# Nanobody mutations against acylphosphatase

Target, acylphosphatase: MRAHVIFEGLVQGVFFRANAQRFAQNHGLTGWVRNMPDGRVEAVFEGDEGSVDDAIEWCSNKQPHARVDRSTVDRSEPTGEYGDFSITH

Starting nanobody, numbered sequentially along the chain: QVQLVESGGGLVQAGGSLRLSCAASGSVSSLSAMGWYRQAPGKERELVAAINIVAGRIYYADSVKGRFTISRDNAKNTVYLQMNSLKPEDTAVYYCAAEDNIRNDDYWGQGTQVTVSS

Computed backbone of the complex, before any changes:
Amino acid sequence: MRAHVIFEGLVQGVFFRANAQRFAQNHGLTGWVRNMPDGRVEAVFEGDEGSVDDAIEWCSNKQPHARVDRSTVDRSEPTGEYGDFSITH
Amino acid sequence: QVQLVESGGGLVQAGGSLRLSCAASGSVSSLSAMGWYRQAPGKERELVAAINIVAGRIYYADSVKGRFTISRDNAKNTVYLQMNSLKPEDTAVYYCAAEDNIRNDDYWGQGTQVTVSS
Repeated sequence: MRAHVIFEGLVQGVFFRANAQRFAQNHGLTGWVRNMPDGRVEAVFEGDEGSVDDAIEWCSNKQPHARVDRSTVDRSEPTGEYGDFSITH
Repeated sequence: QVQLVESGGGLVQAGGSLRLSCAASGSVSSLSAMGWYRQAPGKERELVAAINIVAGRIYYADSVKGRFTISRDNAKNTVYLQMNSLKPEDTAVYYCAAEDNIRNDDYWGQGTQVTVSS
């Protein structure tokens, strides 16, 4: 499973990316996360479908001090292009 | 391009206090948040306290609310964690962390040991 996700809300300046990376690594997910210039957070999660869904749920609802007002999810076939989960540009 | 230097860790009796400091140097003008994580033996690293530099929003983990206070000295680019009423379960390596929105990067200190004896 591959998911491209856009998170909106109070999502920058709250360690969102660091916490997302830790969750993804602990759950065997690959991909990336980044802060967008417009204040949103963009991520790609690849891995087991259940783990991808758990990551989206956790980032949307259980991040320690972020407030996610909206998440936009686009699911697709995995590319296999990622070897780890990184914070990127 | 950002270095974080922690200080203030050590050994203290239960009920005691410690004050951690974290000085940020280098390209610090783009930092969006600073904070403290801790990792106890056999546990995952957890966010303990954080301050958003732009908005001033402060976060505390439930386990430290009312006992720990995070503060920041803008002139020195330094963040502090005042830890009061310490308990043995607060024993951990404490890591300073900083978030950089412009470079899409996070920075970590090397950690400072806090040990609370009963």

Nothing here rests on measurement; all structures and effects on binding are computed predictions.

## CDR2 and CDR3 contacts

R57P with E99F was predicted to weaken binding relative to the starting design, and the mutant could not be placed reliably on the target. In CDR2, Arg57 had lain against target Leu10 and hydrogen-bonded to the backbone of target His65. In CDR3, Glu99 had bonded to the target backbone from Gly13 to Phe15 and formed a salt bridge with target Arg17. Neither proline nor phenylalanine has a side chain capable of these polar interactions, so either mutation could have been responsible.

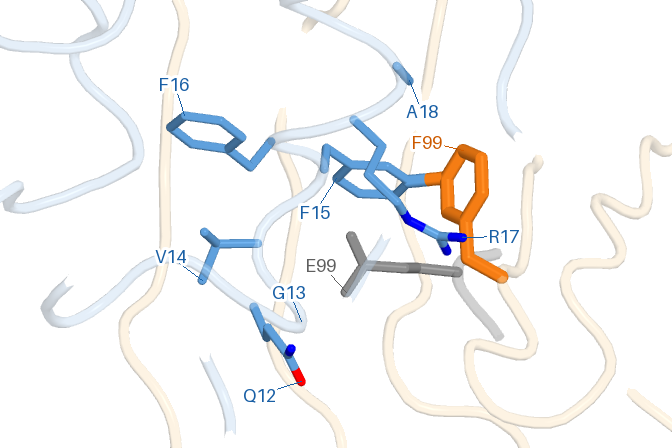
E99F beside target residues Gln12 to Ala18, with the old side chain gray, the new one orange and the target's residues blue. These views use one predicted model apiece and draw its polar contacts as dashes; a bond that most other predictions lack is treated as absent in the text.

Relative to the current lead, still the starting design, Y59L, N104I and D105R together weakened the predicted association and left the binding mode uncertain. CDR2's Tyr59 had rested on target Pro64 and His65. CDR3's Asn104 had hydrogen-bonded to target Arg17 and the backbone of target Asn35, which isoleucine's side chain cannot do. Binder Asp105 had only grazed target Arg17 and Ile87, but reversing its charge near an arginine may have added repulsion.

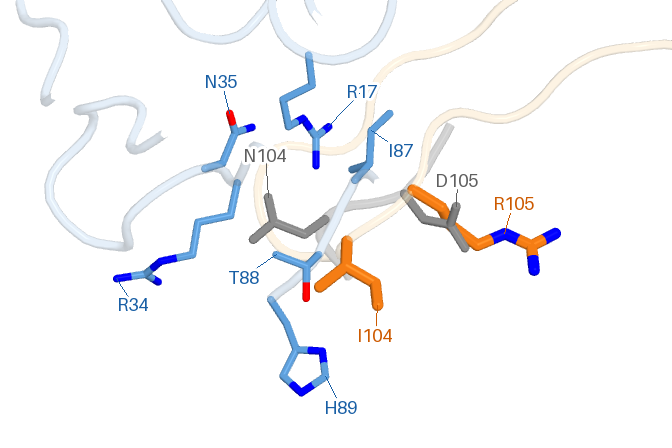
N104I and D105R with target Arg17, Arg34, Asn35 and Ile87 to His89.

For R57S with D105E, predicted binding was much higher. Binder Ser57 gave up the arginine's packing on target Leu10 and hydrogen-bonded to target His65 itself rather than its backbone. Binder Glu105 kept the negative charge and, like the aspartate, only brushed target Arg17. A short polar side chain plausibly suited position 57, although the two mutations were not separated. This mutant became the current lead.

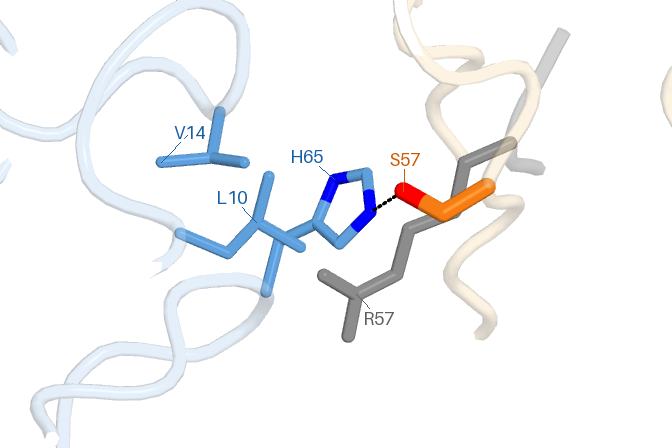
R57S with target Leu10, Val14 and His65.

## Around target Phe15 and His65

The G35R, N104R mutant was expected to show far weaker binding than the current lead, and no dependable complex emerged. CDR1's Gly35 had sat at the edge of target Phe15, where there may be little room for a side chain. Binder Asn104 had bonded to target Arg17 and the backbone of target Asn35 while lying against target Thr88 and His89. An arginine there would bring a positive charge toward the target's own.

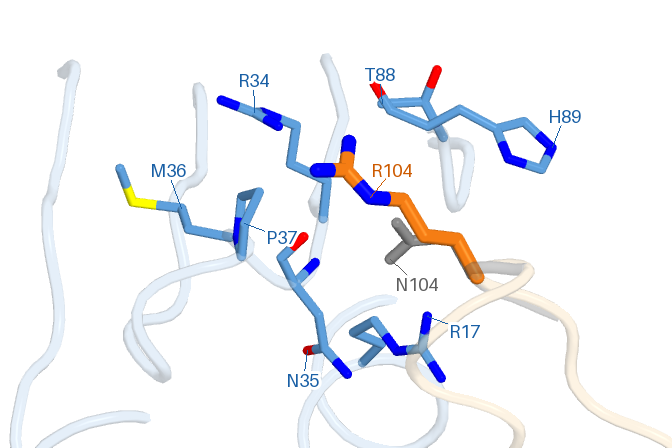
N104R, overlaid on the earlier design's pose, with target Arg17, Arg34 to Pro37, Thr88 and His89.

With M34Q and N52D, one would have expected much looser binding than with the current lead. The mutant's position on the target was unresolved. CDR2's Asn52 had hydrogen-bonded to the backbone of target Gln12 and Gly13, and aspartate lacks its amide donor. CDR1's Met34 had hardly met target Phe15, but this position usually points into a nanobody's core, where polar glutamine could be disruptive.

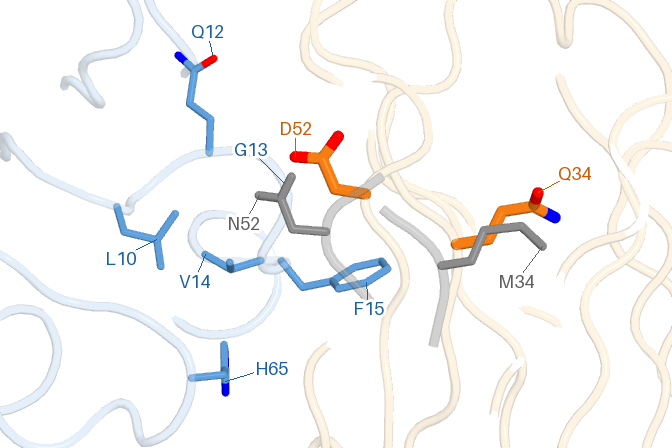
N52D and M34Q with target Leu10, Gln12 to Phe15 and His65.

G35F with S57Y was predicted to weaken binding sharply, and gave no trustworthy placement. The mutations put an aromatic ring at binder position 35, beside target Phe15, and another in place of the binder serine that had bonded to target His65. Crowding at either site was a plausible cause.

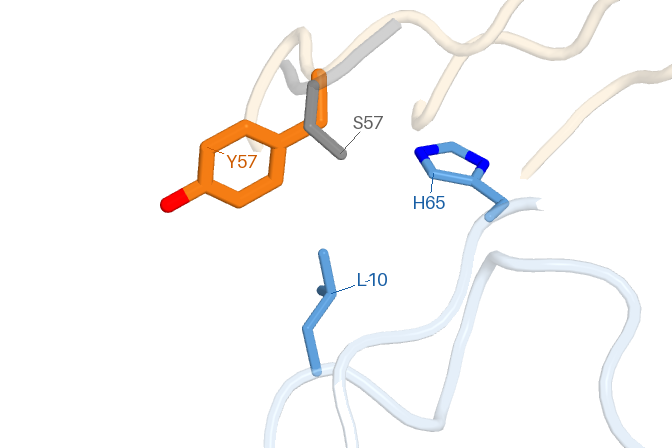
S57Y, overlaid on the earlier design's pose, with target Leu10 and His65.

Relative to the current lead, S32T and S57G greatly weakened the modelled association. CDR1's Ser32 had skimmed target Gly13 and binder Ser57 had bonded to target His65, whereas neither replacement held a lasting contact. Binder Leu47 also came off target Pro64, and binder Asn52 lost its bond to the backbone of target Gln12, although the backbone of binder Arg45 gained one to target Arg22. This suggested that smallness alone was not enough at position 57, though S32T may have contributed.

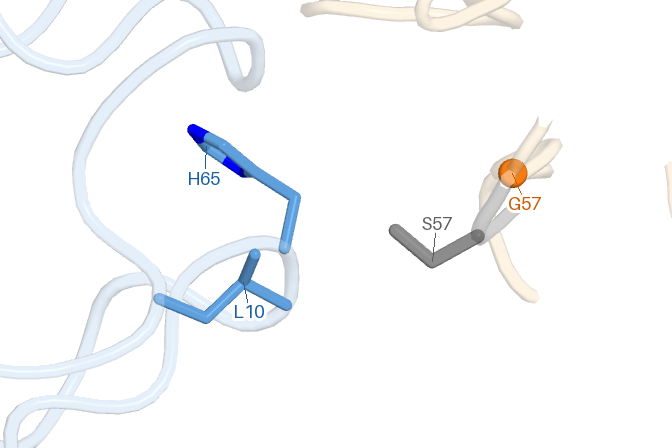
S57G with target Leu10 and His65.

## The tips of CDR2 and CDR3

For I53L with A55I, both in CDR2, computed binding was higher. Binder position 53 made no persistent contact before or after, while the larger Ile55 just reached target Leu10, which the alanine had not. A little extra hydrophobic contact may have helped, but so light a touch did not fully explain the gain. Both mutations were carried into the current lead.

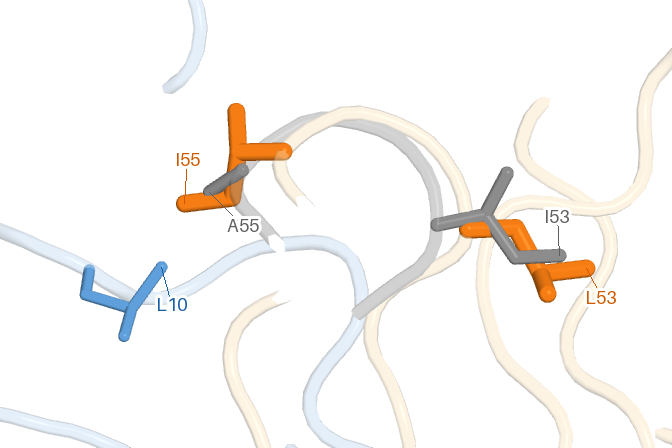
A55I and I53L with target Leu10.

The I102R, R103K mutant was expected to bind about on par with the current lead. In CDR3, position 102 stayed clear of the target, while Lys103 formed a backbone hydrogen bond to target Arg17 in place of the arginine's faint contact with target His89. Binder Asn101 gained bonds involving target Gly13 and Asn35, and binder Asn104 gained one to target His89. These added bonds brought no net predicted benefit, and the lead was unchanged.

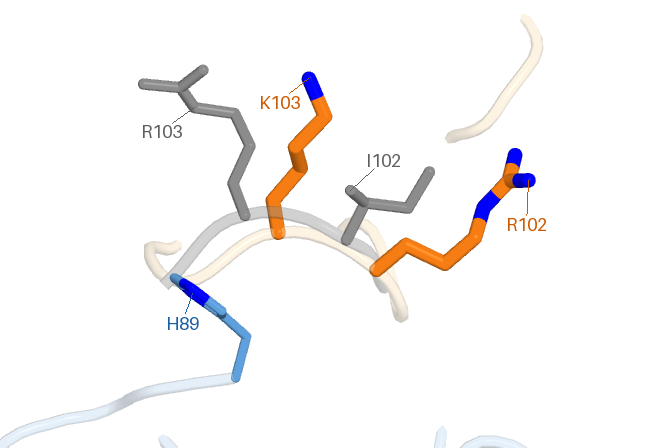
R103K and I102R with target His89.

## Beside the target's Gly13 loop

One would have expected the G35R, I58R, E99Q mutant to bind far more weakly than the current lead. No convincing binding mode was found. Binder position 35 again carried bulk next to target Phe15, and CDR2's Ile58, only marginally in contact with target His65, became charged. Binder Glu99 had bonded to the backbone of target Gly13 and Phe15 and lain against target Arg17. Glutamine keeps its shape but lacks the charge that probably suits this site.

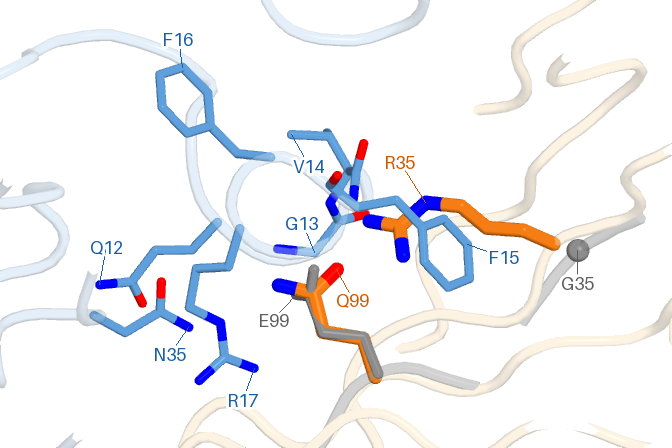
E99Q and G35R, overlaid on the earlier design's pose, with target Gln12 to Arg17 and Asn35.

Combining S30T, M34L and S57Y was predicted to weaken binding greatly. In CDR1, position 30 remained away from the target and Leu34 only grazed target Phe15, as methionine had. Binder Tyr57 traded the serine's bond to target His65 for packing against target Leu10 and Val14, and binder Leu47 shifted from target Pro64 to Phe15 and His65. The hydrophobic contact apparently did not make up for the lost bond, though the CDR1 mutations could also have been costly.

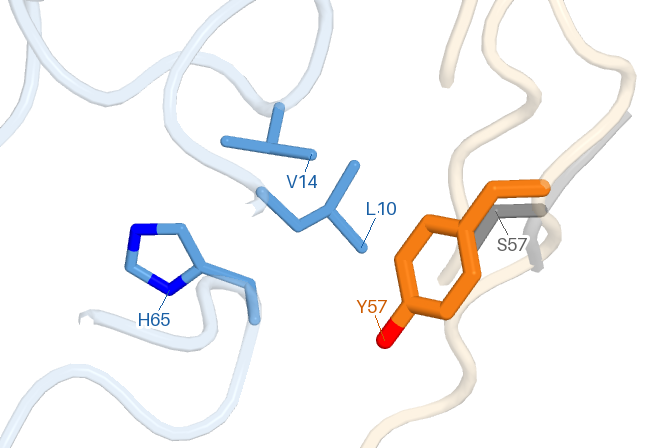
S57Y with target Leu10, Val14 and His65.

## CDR3 near target Asn35

Relative to the current lead, A98M with N101S weakened the predicted association. Binder Asn101 had hydrogen-bonded to target Asn35, whereas serine only brushed target Gln12, Arg17 and Asn35. Binder position 98 stayed at the fringe of target Phe15, and binder Ile55 settled onto target Leu10. Either the lost bond or the larger methionine at the base of CDR3 might have been the cause.

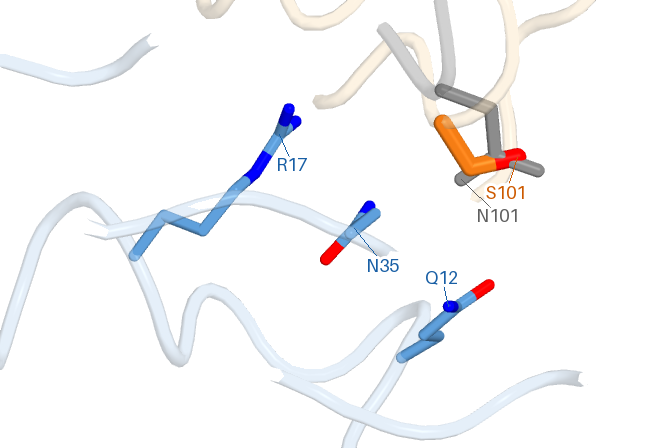
N101S with target Gln12, Arg17 and Asn35.

For N101A, I102R and R103K together, predicted binding was higher. Binder Ala101 used its backbone to bond to target Asn35, replacing the asparagine's side-chain bond, and the backbone of binder Lys103 bonded to target Arg17. Binder Arg102 lightly touched target His89, and binder Asn104 gained packing on target Ile87. Since I102R and R103K alone had been neutral, the gain pointed to N101A, at least in their company. Perhaps alanine let the loop sit more comfortably, with no polar side chain to accommodate. All three mutations entered the current lead.

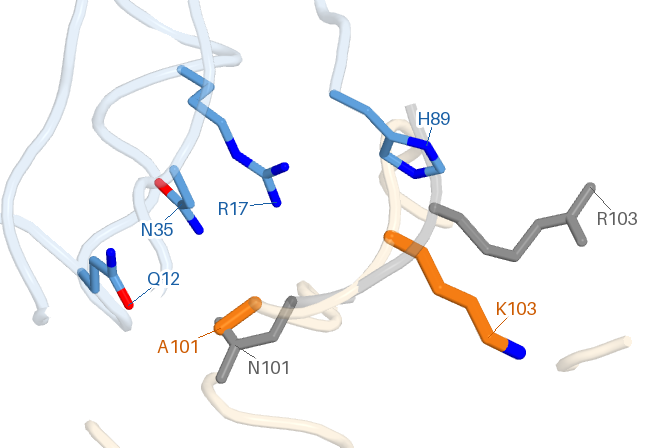
N101A and R103K with target Gln12, Arg17, Asn35 and His89.

## The Pro64 patch and the CDR3 edge

The G35I, Y59D mutant was expected to show much weaker binding than the current lead, and its docking was uncertain. Isoleucine added a branched side chain where binder Gly35 had bordered target Phe15. Aspartate replaced the ring of binder Tyr59, which had covered target Pro64 and His65, with a short charged group probably ill suited to packing on proline.

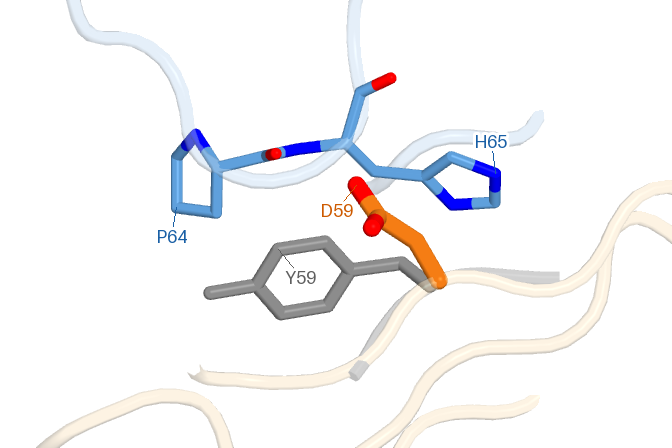
Y59D, overlaid on the earlier design's pose, with target Pro64 and His65.

With Y59F and D100S, one would have expected far looser binding than with the current lead. This mutant also lacked a reliable placement. Phenylalanine kept the binder ring that had rested on target Pro64 and His65, and CDR3's Asp100 had bonded to target Arg17 through its backbone, which serine retains. The contacts therefore did not explain the drop, though the lost hydroxyl or negative charge may have mattered.

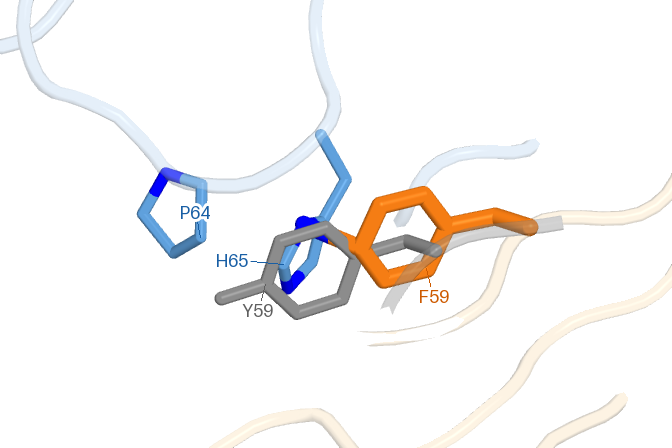
Y59F with target Pro64 and His65.

M34I with A101Q was predicted to weaken binding substantially. Binder Gln101 kept the backbone bond to target Asn35 and added a hydrogen bond to target Gln12. Binder Ile34 stayed at the margin of target Phe15, and binder Leu47 gained packing on that ring. Added contacts could not account for the decline, which may have reflected strain in CDR3 or a disturbed nanobody core.

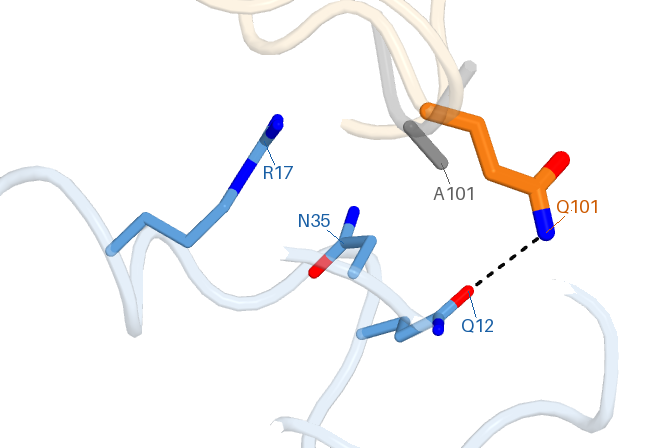
A101Q with target Gln12, Arg17 and Asn35.

Relative to the current lead, A101H and N104G greatly weakened the computed association, leaving no well-defined complex. Histidine brought a ring to the site where binder Ala101 had bonded through its backbone to target Asn35. Glycine removed the side chain of binder Asn104, which had lain along target Ile87, Thr88 and His89. Crowding, lost packing or a more flexible loop could each have contributed.

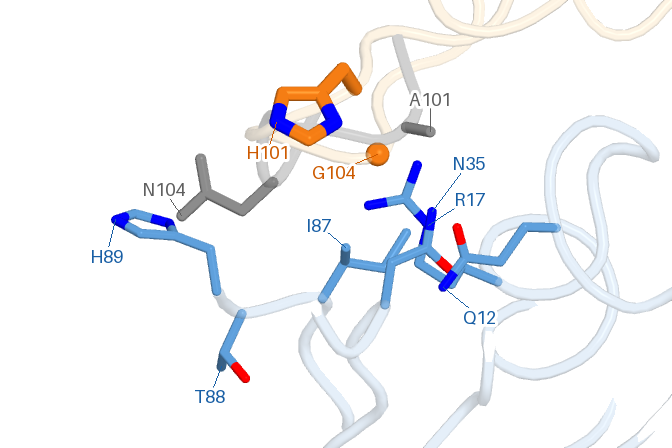
N104G and A101H with target Gln12, Arg17, Asn35 and Ile87 to His89.

## What the target favors

The best design carried I53L, A55I, R57S, N101A, I102R, R103K and D105E. It was predicted to bind far better than the starting nanobody, with a confidently modelled interface.

Final sequence: QVQLVESGGGLVQAGGSLRLSCAASGSVSSLSAMGWYRQAPGKERELVAAINLVIGSIYYADSVKGRFTISRDNAKNTVYLQMNSLKPEDTAVYYCAAEDARKNEDYWGQGTQVTVSS

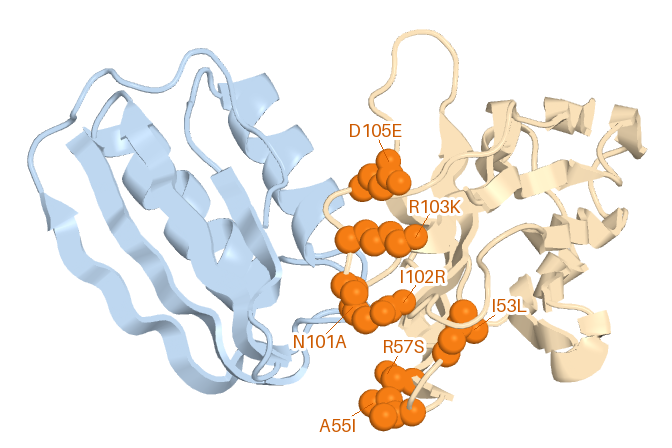
The whole final complex, with the target pale blue, the binder pale orange and side chains that differ from the start as orange spheres.

The predictions favored enclosing target Phe15 with small binder residues, Ala33, Ala50 and Ala97, alongside the ring of framework Tyr37. The neighboring target backbone took hydrogen bonds from binder Asn52 and Glu99. Target Arg17 paired with an acidic side chain, binder Asp106, and with the backbone of binder Asp100 and Lys103. Binder Tyr37 and Glu44 also bonded to target Asn19 and Asn26, respectively.

At target Pro64 and His65, the models favored packing from binder Leu47 and Tyr59, with a short hydrogen-bonding serine at binder position 57 and perhaps a hydrophobic residue at 55 reaching toward target Leu10. In CDR3, they favored alanine at 101 in the company of Arg102 and Lys103, and asparagine at 104 against target Ile87 to His89.

The predictions argued against adding a side chain at binder Gly35 or replacing binder Met34, Asn52, Tyr59, Glu99 or Asn104, and against proline, glycine or tyrosine at position 57. Each of these mutations came with others, so its individual cost remained uncertain. Extra hydrogen bonds or packing did not by themselves ensure better predicted binding.